The target was a DNA-binding protein from Sulfuracidifex.

Target sequence: MDKIILDTAGFLAGIENAFPRVYTTAEVISEVKDSSSLMNLNMAISSGKVIVFKPKESSVKEALSYASKVKDYSLSKTDISILALALELKPCVVFTDDFSLQNVLKIAEIDYRSVKVNRKINEIREFYYKCESCGKTYSKYIEKCNICGSRVIKTRRNNH

Starting minibinder sequence: SGADNREMRALQLRAASILIAPNPTDAQLRELARVARGASDLARRIERSGDDSPGARYLARSARRLAEYLVRFVRDKRRELREREREERQ

This is the structural model for those sequences.
Amino acid sequence: MDKIILDTAGFLAGIENAFPRVYTTAEVISEVKDSSSLMNLNMAISSGKVIVFKPKESSVKEALSYASKVKDYSLSKTDISILALALELKPCVVFTDDFSLQNVLKIAEIDYRSVKVNRKINEIREFYYKCESCGKTYSKYIEKCNICGSRVIKTRRNNH
Amino acid sequence: SGADNREMRALQLRAASILIAPNPTDAQLRELARVARGASDLARRIERSGDDSPGARYLARSARRLAEYLVRFVRDKRRELREREREERQ
């Protein structure tokens, strides 16, 4: 069976219970704040069900290269850590609802599945967000561009 | 118990093969619903056994959380598929 990688949403949903073993990063673990979820996660880590893995620096550099190629600068440090892990552990399946992460996983030819049912497929396919000054692109709304601080505007994706 | 752990592993295997696939069929969603019931039944049996060991408690909680996730997944996925079918027919 392919290795299973979970982001934060996966642990909040309890997906680790559907598999004998799953992988994640320290960045994901640090995002789990709910005391009940954290207790379950710690038990899963101590039992070996959840493996916290630190990707190699080369895998992180490769992940950053993919993020740059897709021109989607909304990817968080946590997203980059999951992409790096996936690049290192192929073949794998990543469970995530983060659209920006899904887009870069698709470009990297890494399998992914949604944690929850996605309800706005047309928005994913037709629109993205773009800084009006520097042109950097984002798959989800942010108020200010991470690069230059300018406004980010909703932009129609050119489908042919 | 060892038997309970083996039962959980069998439930996990059945669910995992469907969850990693991109487009579950209605038959696969019915199978997930059966797995959810099996996981709930396993959790209930452990809870009624009186075994209060940390391992038994963890296994029962894990089985219950698996059942809860699968019930929600099946319900939400069926709703998505019905909405898509209506859009395609119009």

All structures and changes in binding were predicted by computer, not measured.

## Variant 1: position 9

Replacing R with G at binder position 9 left predicted affinity about the same, and was not kept. R9, in helix 1, had rested against target P20, while glycine made no lasting contact. That packing apparently contributed little.

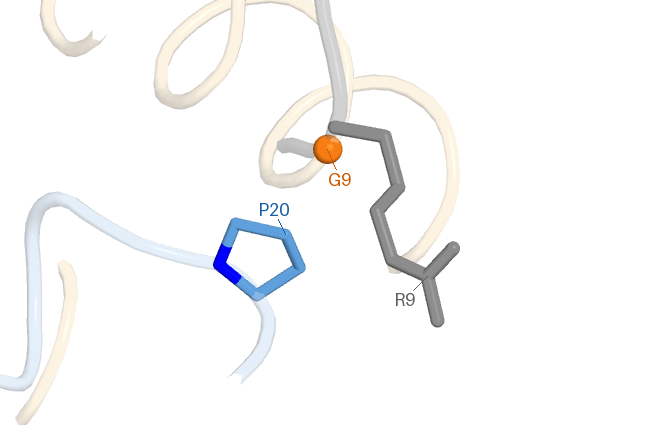
R to G at position 9 beside target P20, with the old side chain in gray, the new in orange and the target in blue. The close-ups each come from a single predicted structure, whose polar contacts are dashed; the discussion ignores those that don't recur across predictions.

## Variant 2: position 61

R to I at position 61 had no clear effect on predicted binding and was set aside. In helix 3, R61 had hydrogen-bonded to target S36 and N40 and packed against N40. Isoleucine only grazed N40, and binder A16 lost contact with target M1. The arginine's hydrogen bonds therefore seemed dispensable.

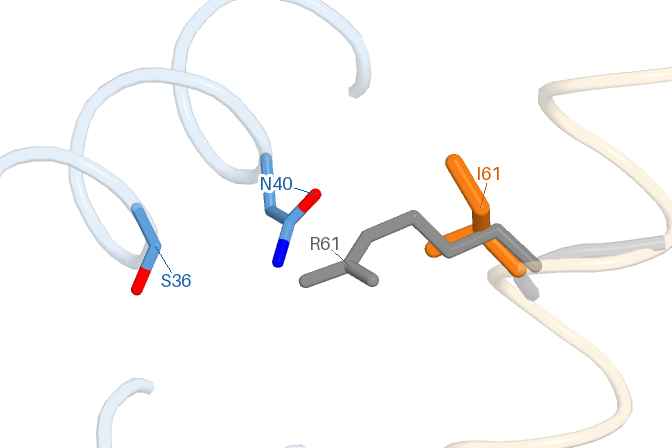
R to I at position 61, with target S36 and N40.

## Variant 3: positions 12 and 22

Q to L at position 12 with P to E at position 22 was predicted to weaken binding greatly, and both were dropped. Q12, in helix 1, had hydrogen-bonded to the backbone of target N17 and F19 while packing against A18 and F19. Binder P22, in a loop, had touched target R113.

The variant could not be placed reliably on the target. Leucine's side chain cannot form hydrogen bonds, and removing proline may have loosened the loop, so either replacement could have been responsible.

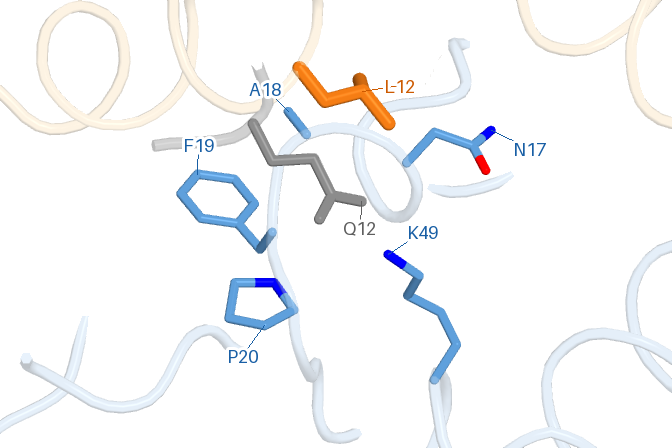
Q to L at position 12, with target N17, A18, F19, P20 and K49.

## Variant 4: positions 69 and 73

With Y to F at position 69 and F to I at position 73, predicted affinity fell, so the starting design stayed. In helix 3, Y69 had packed against target A13 and I15 and hydrogen-bonded to the V115 backbone. F69 met target I15 and A18 but lacked the hydroxyl for that bond. Binder F73 had made no stable contact, and I73 only brushed V115. The lost hydroxyl was a plausible cause, though it was not tested alone.

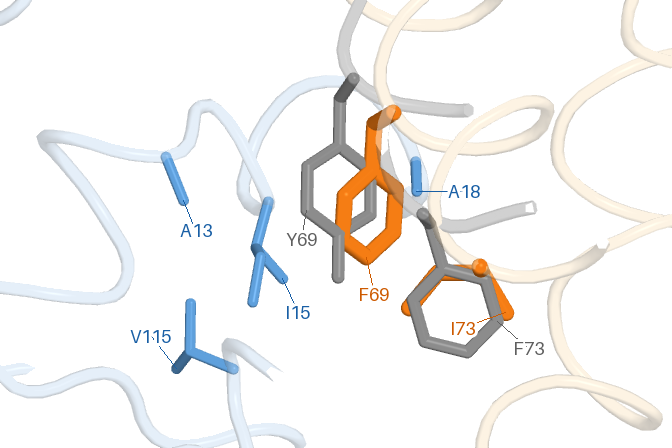
Y to F at position 69 and F to I at position 73, with target A13, I15, A18 and V115.

## Variant 5: position 66

L to M at position 66 was predicted to strengthen binding, and this variant became the best design so far. From helix 3, both side chains lay against target N17 and A18, and binder L13 gained contact with target P20. The unchanged partners at position 66 offered little explanation, though flexible, unbranched methionine may have fitted that surface better.

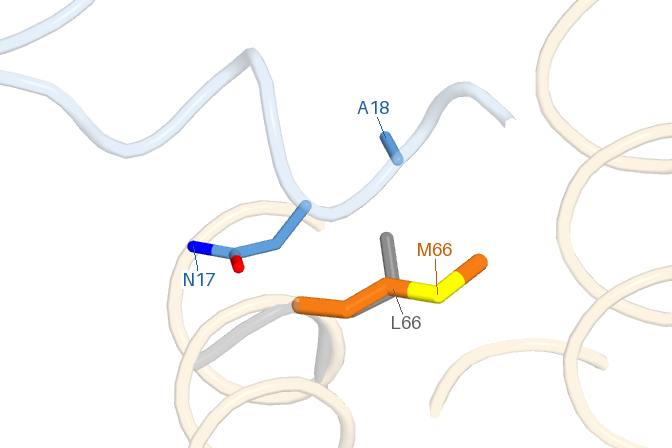
L to M at position 66 with target N17 and A18, the old binder overlaid on the new pose.

## Variant 6: positions 15 and 69

A to Y at position 15 with Y to T at position 69 was expected to hurt binding severely, and the pair was discarded. A15, in helix 1, had just reached target A18, and binder Y69 had packed against target I15. No dependable binding arrangement emerged. Tyrosine may have been too bulky at 15, threonine too short at 69, or both.

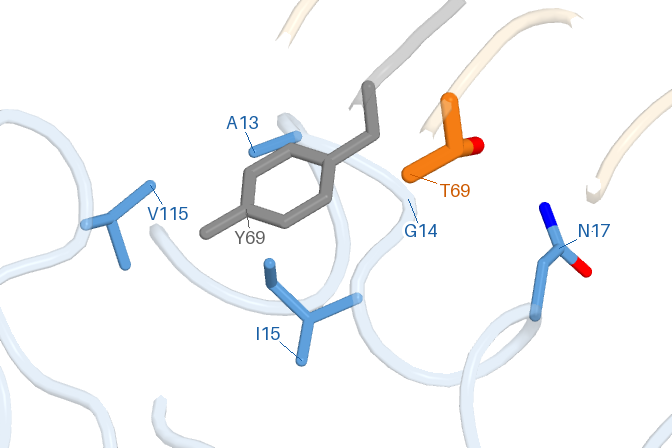
Y to T at position 69, with target A13, G14, I15, N17 and V115.

## Variant 7: position 79

R to K at position 79 made little difference to predicted affinity and was not adopted. R79, in helix 3, had only skimmed target R119. Lysine kept the positive charge but held no contact, and binder L13 lost its packing against target P20. Neither contact appeared essential.

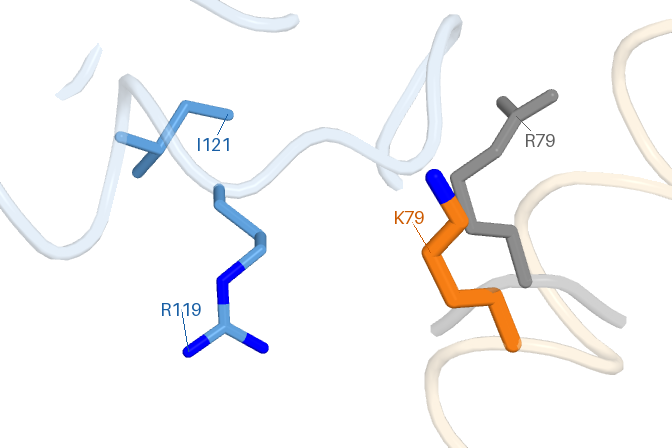
R to K at position 79, with target R119 and I121.

## Variant 8: positions 9 and 19

After R to Y at position 9 and L to M at position 19, both in helix 1, predicted binding held level, and neither was kept. Y9 lay against target P20 as arginine had, while M19 added target A18 to leucine's contact with F19. Binder D76 gained target N118, but hydrogen bonds from binder A21 to target R113 and from binder R72 to target A13 disappeared. Gains and losses may have offset each other.

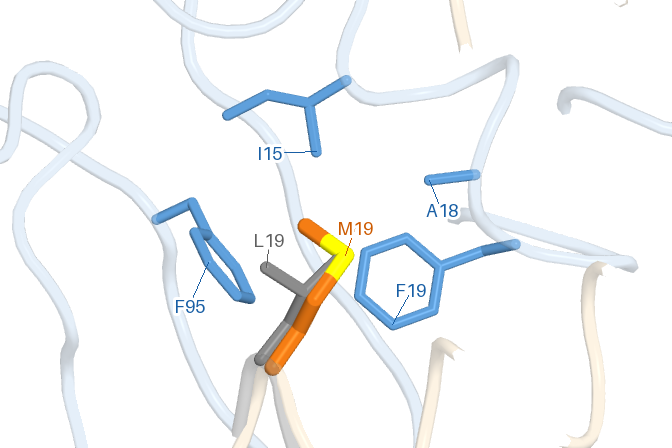
L to M at position 19, with target I15, A18, F19 and F95.

## Variant 9: position 83

E to K at position 83 was expected neither to help nor to hurt, and was left out. E83, late in helix 3, had leaned on target R119, whereas lysine found no steady partner. Tolerance of a charge reversal suggested a peripheral position.

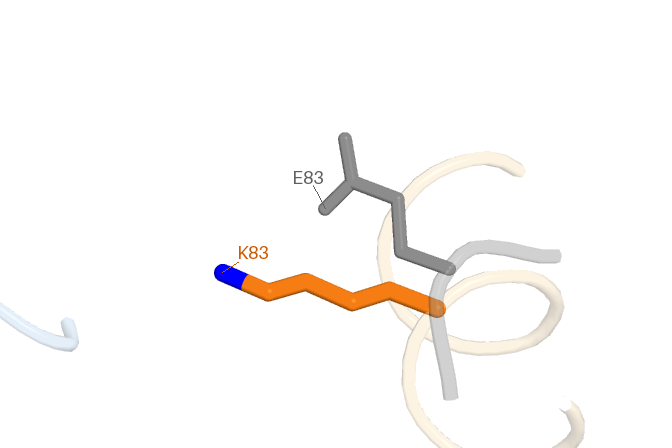
E to K at position 83, with the old binder overlaid on the new pose and no target residue near enough to draw.

## Variant 10: positions 21 and 61

With A to L at position 21 and R to Y at position 61, predicted affinity rose, and both joined M66 in the best design so far. In the loop, the A21 backbone had hydrogen-bonded to target R113, which L21 only grazed. R61 had by then been in marginal contact with target S36, M39 and N40, whereas Y61 packed against N40. Binder R65 also gained packing against target N17. The aromatic ring may have offered N40 a firmer surface, but neither replacement was tested alone.

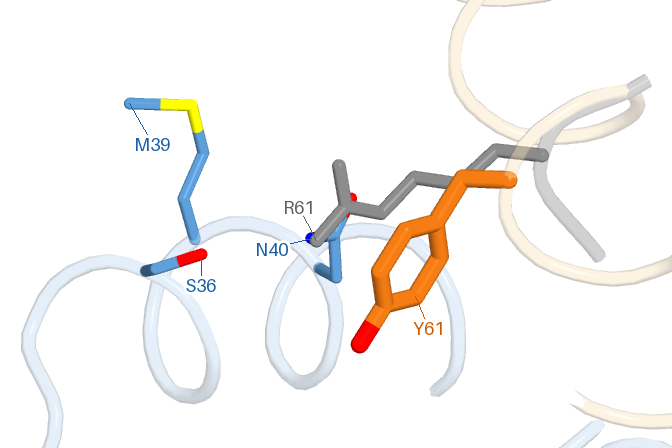
R to Y at position 61, with target S36, M39 and N40.

## Variant 11: positions 16 and 19

A to F at position 16 with L to M at position 19 was predicted to weaken binding and was rejected. In helix 1, F16 kept alanine's contacts with target M1 and F19 and added I4, while M19 again reached target A18 as well as F19. The extra contacts did not explain the decline. Since M19 had been tolerated in variant 8, crowding by F16 seemed the likelier cause.

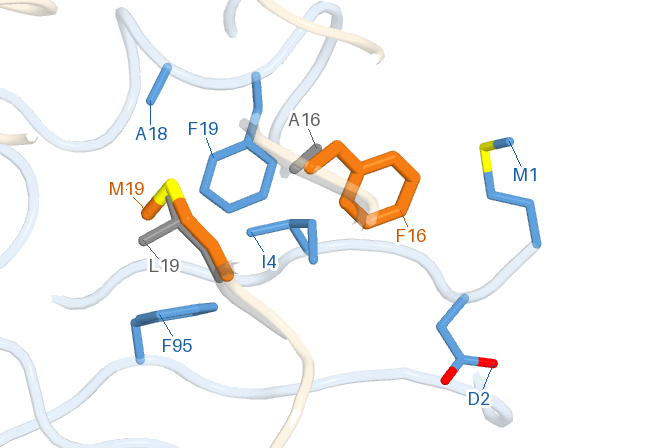
A to F at position 16 and L to M at position 19, with target M1, D2, I4, A18, F19 and F95.

## Variant 12: positions 61 and 66

Y to R at position 61 with M to K at position 66 sent predicted affinity sharply down, so neither was retained. Y61 had packed against target N40, and M66 against target N17 and A18, but the variant's placement was too uncertain to assign contacts. Earlier designs had accommodated R61, so suspicion fell on K66, which may have buried a charge in the interface.

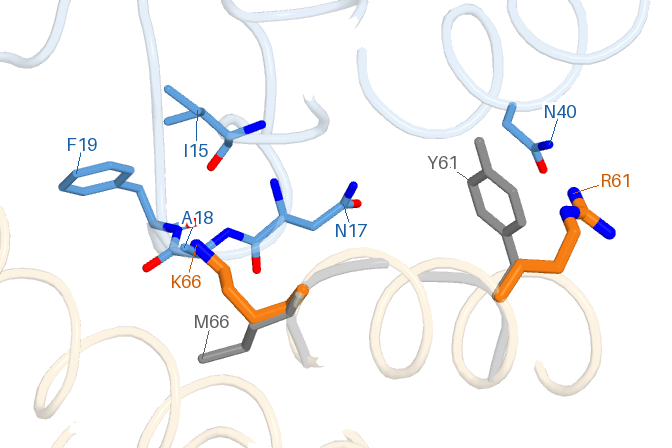
Y to R at position 61 and M to K at position 66, overlaid on the earlier pose, with target I15, N17, A18, F19 and N40.

## Variant 13: positions 58 and 66

Y to F at position 58 with M to R at position 66 was predicted to weaken binding drastically, and both were dropped. Y58, in helix 3, had packed against target N40, M43 and A44 and hydrogen-bonded to K49, while M66 had covered target N17 and A18. No trustworthy pose resulted. Phenylalanine could not make the K49 bond, but a positive charge at 66 was the feature shared with variant 12.

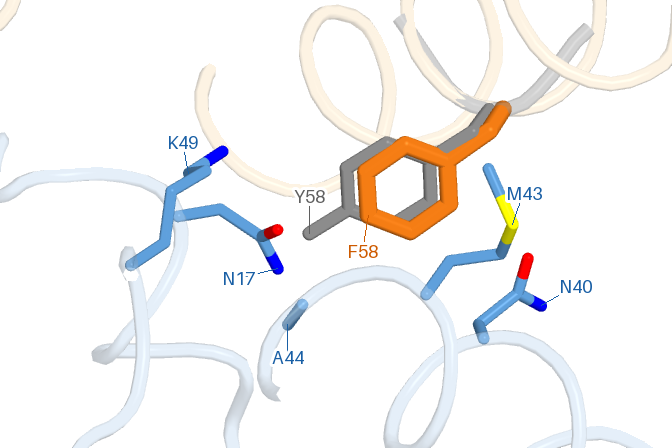
Y to F at position 58, overlaid on the earlier pose, with target N17, N40, M43, A44 and K49.

## Variant 14: position 58

Y to S at position 58 left predicted binding essentially unchanged and was not carried forward. Of tyrosine's target partners, serine kept only M43. Binder S62 lost its hydrogen bond to target K49 and gained packing against N17. Both the ring and its bond to K49 thus looked expendable, which pointed further toward R66 as the problem in variant 13.

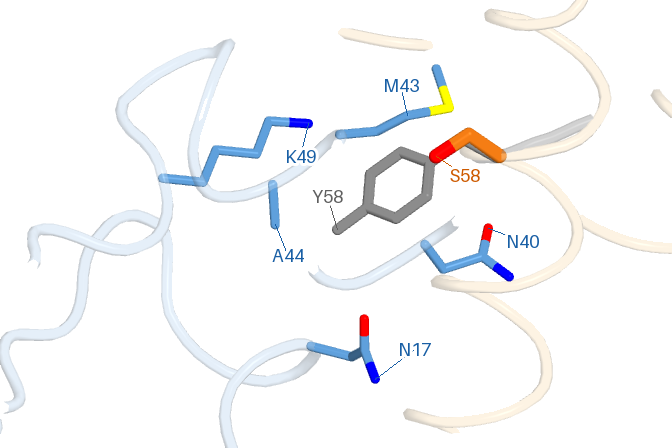
Y to S at position 58, with target N17, N40, M43, A44 and K49.

## Variant 15: position 72

R to G at position 72 scarcely moved predicted affinity and was not kept. R72, in helix 3, had hydrogen-bonded to the backbone of target A13, and glycine made no persistent contact. That bond apparently added little, perhaps because water could replace it.

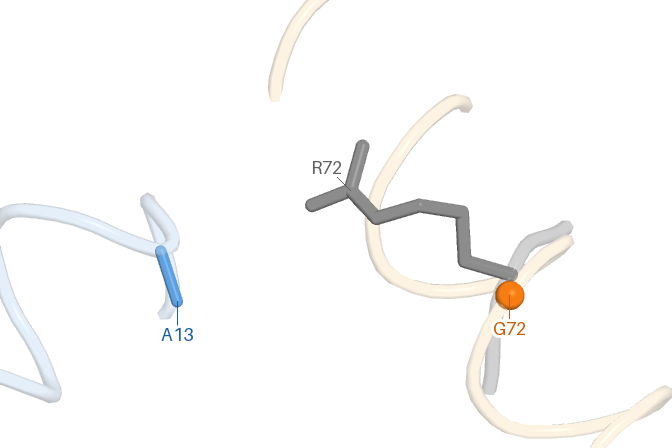
R to G at position 72, with target A13.

## The best design and what the predictions favored

The best design overall was variant 10, carrying A to L at position 21, R to Y at position 61 and L to M at position 66.

Final sequence: SGADNREMRALQLRAASILILPNPTDAQLRELARVARGASDLARRIERSGDDSPGARYLAYSARRMAEYLVRFVRDKRRELREREREERQ

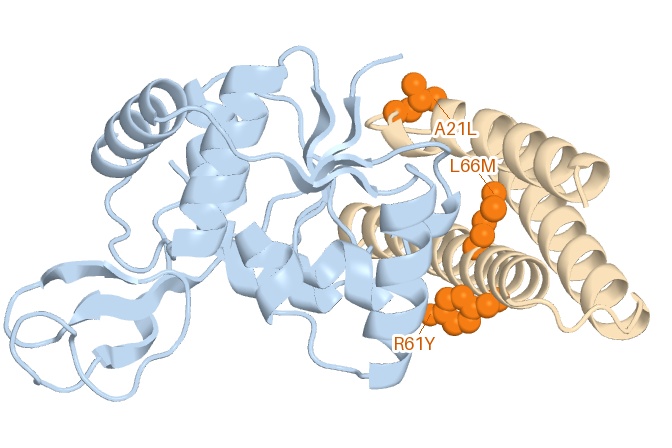
The final complex, with the target pale blue, the binder pale orange and side chains that differ from the start as orange spheres.

The predictions favored a binder that closely covered target I15, N17, A18 and F19 with helices 1 and 3. The clearest preference was for an uncharged, hydrophobic side chain at binder position 66, with methionine ahead of leucine. Paired replacements suggested, less firmly, keeping Q12 to hydrogen-bond with the target backbone, small residues at 15 and 16, and Y69 to reach target I15 and the V115 backbone. Binder L21 and Y61 were favored as a pair, with the ring against target N40.

Binder positions 9, 58, 72, 79 and 83 tolerated the single replacements tried, even when contacts vanished. The predictions argued mainly against a positive charge at 66 and, more tentatively, against bulk at 15 or 16 and the loss of Q12, P22, Y69 or F73.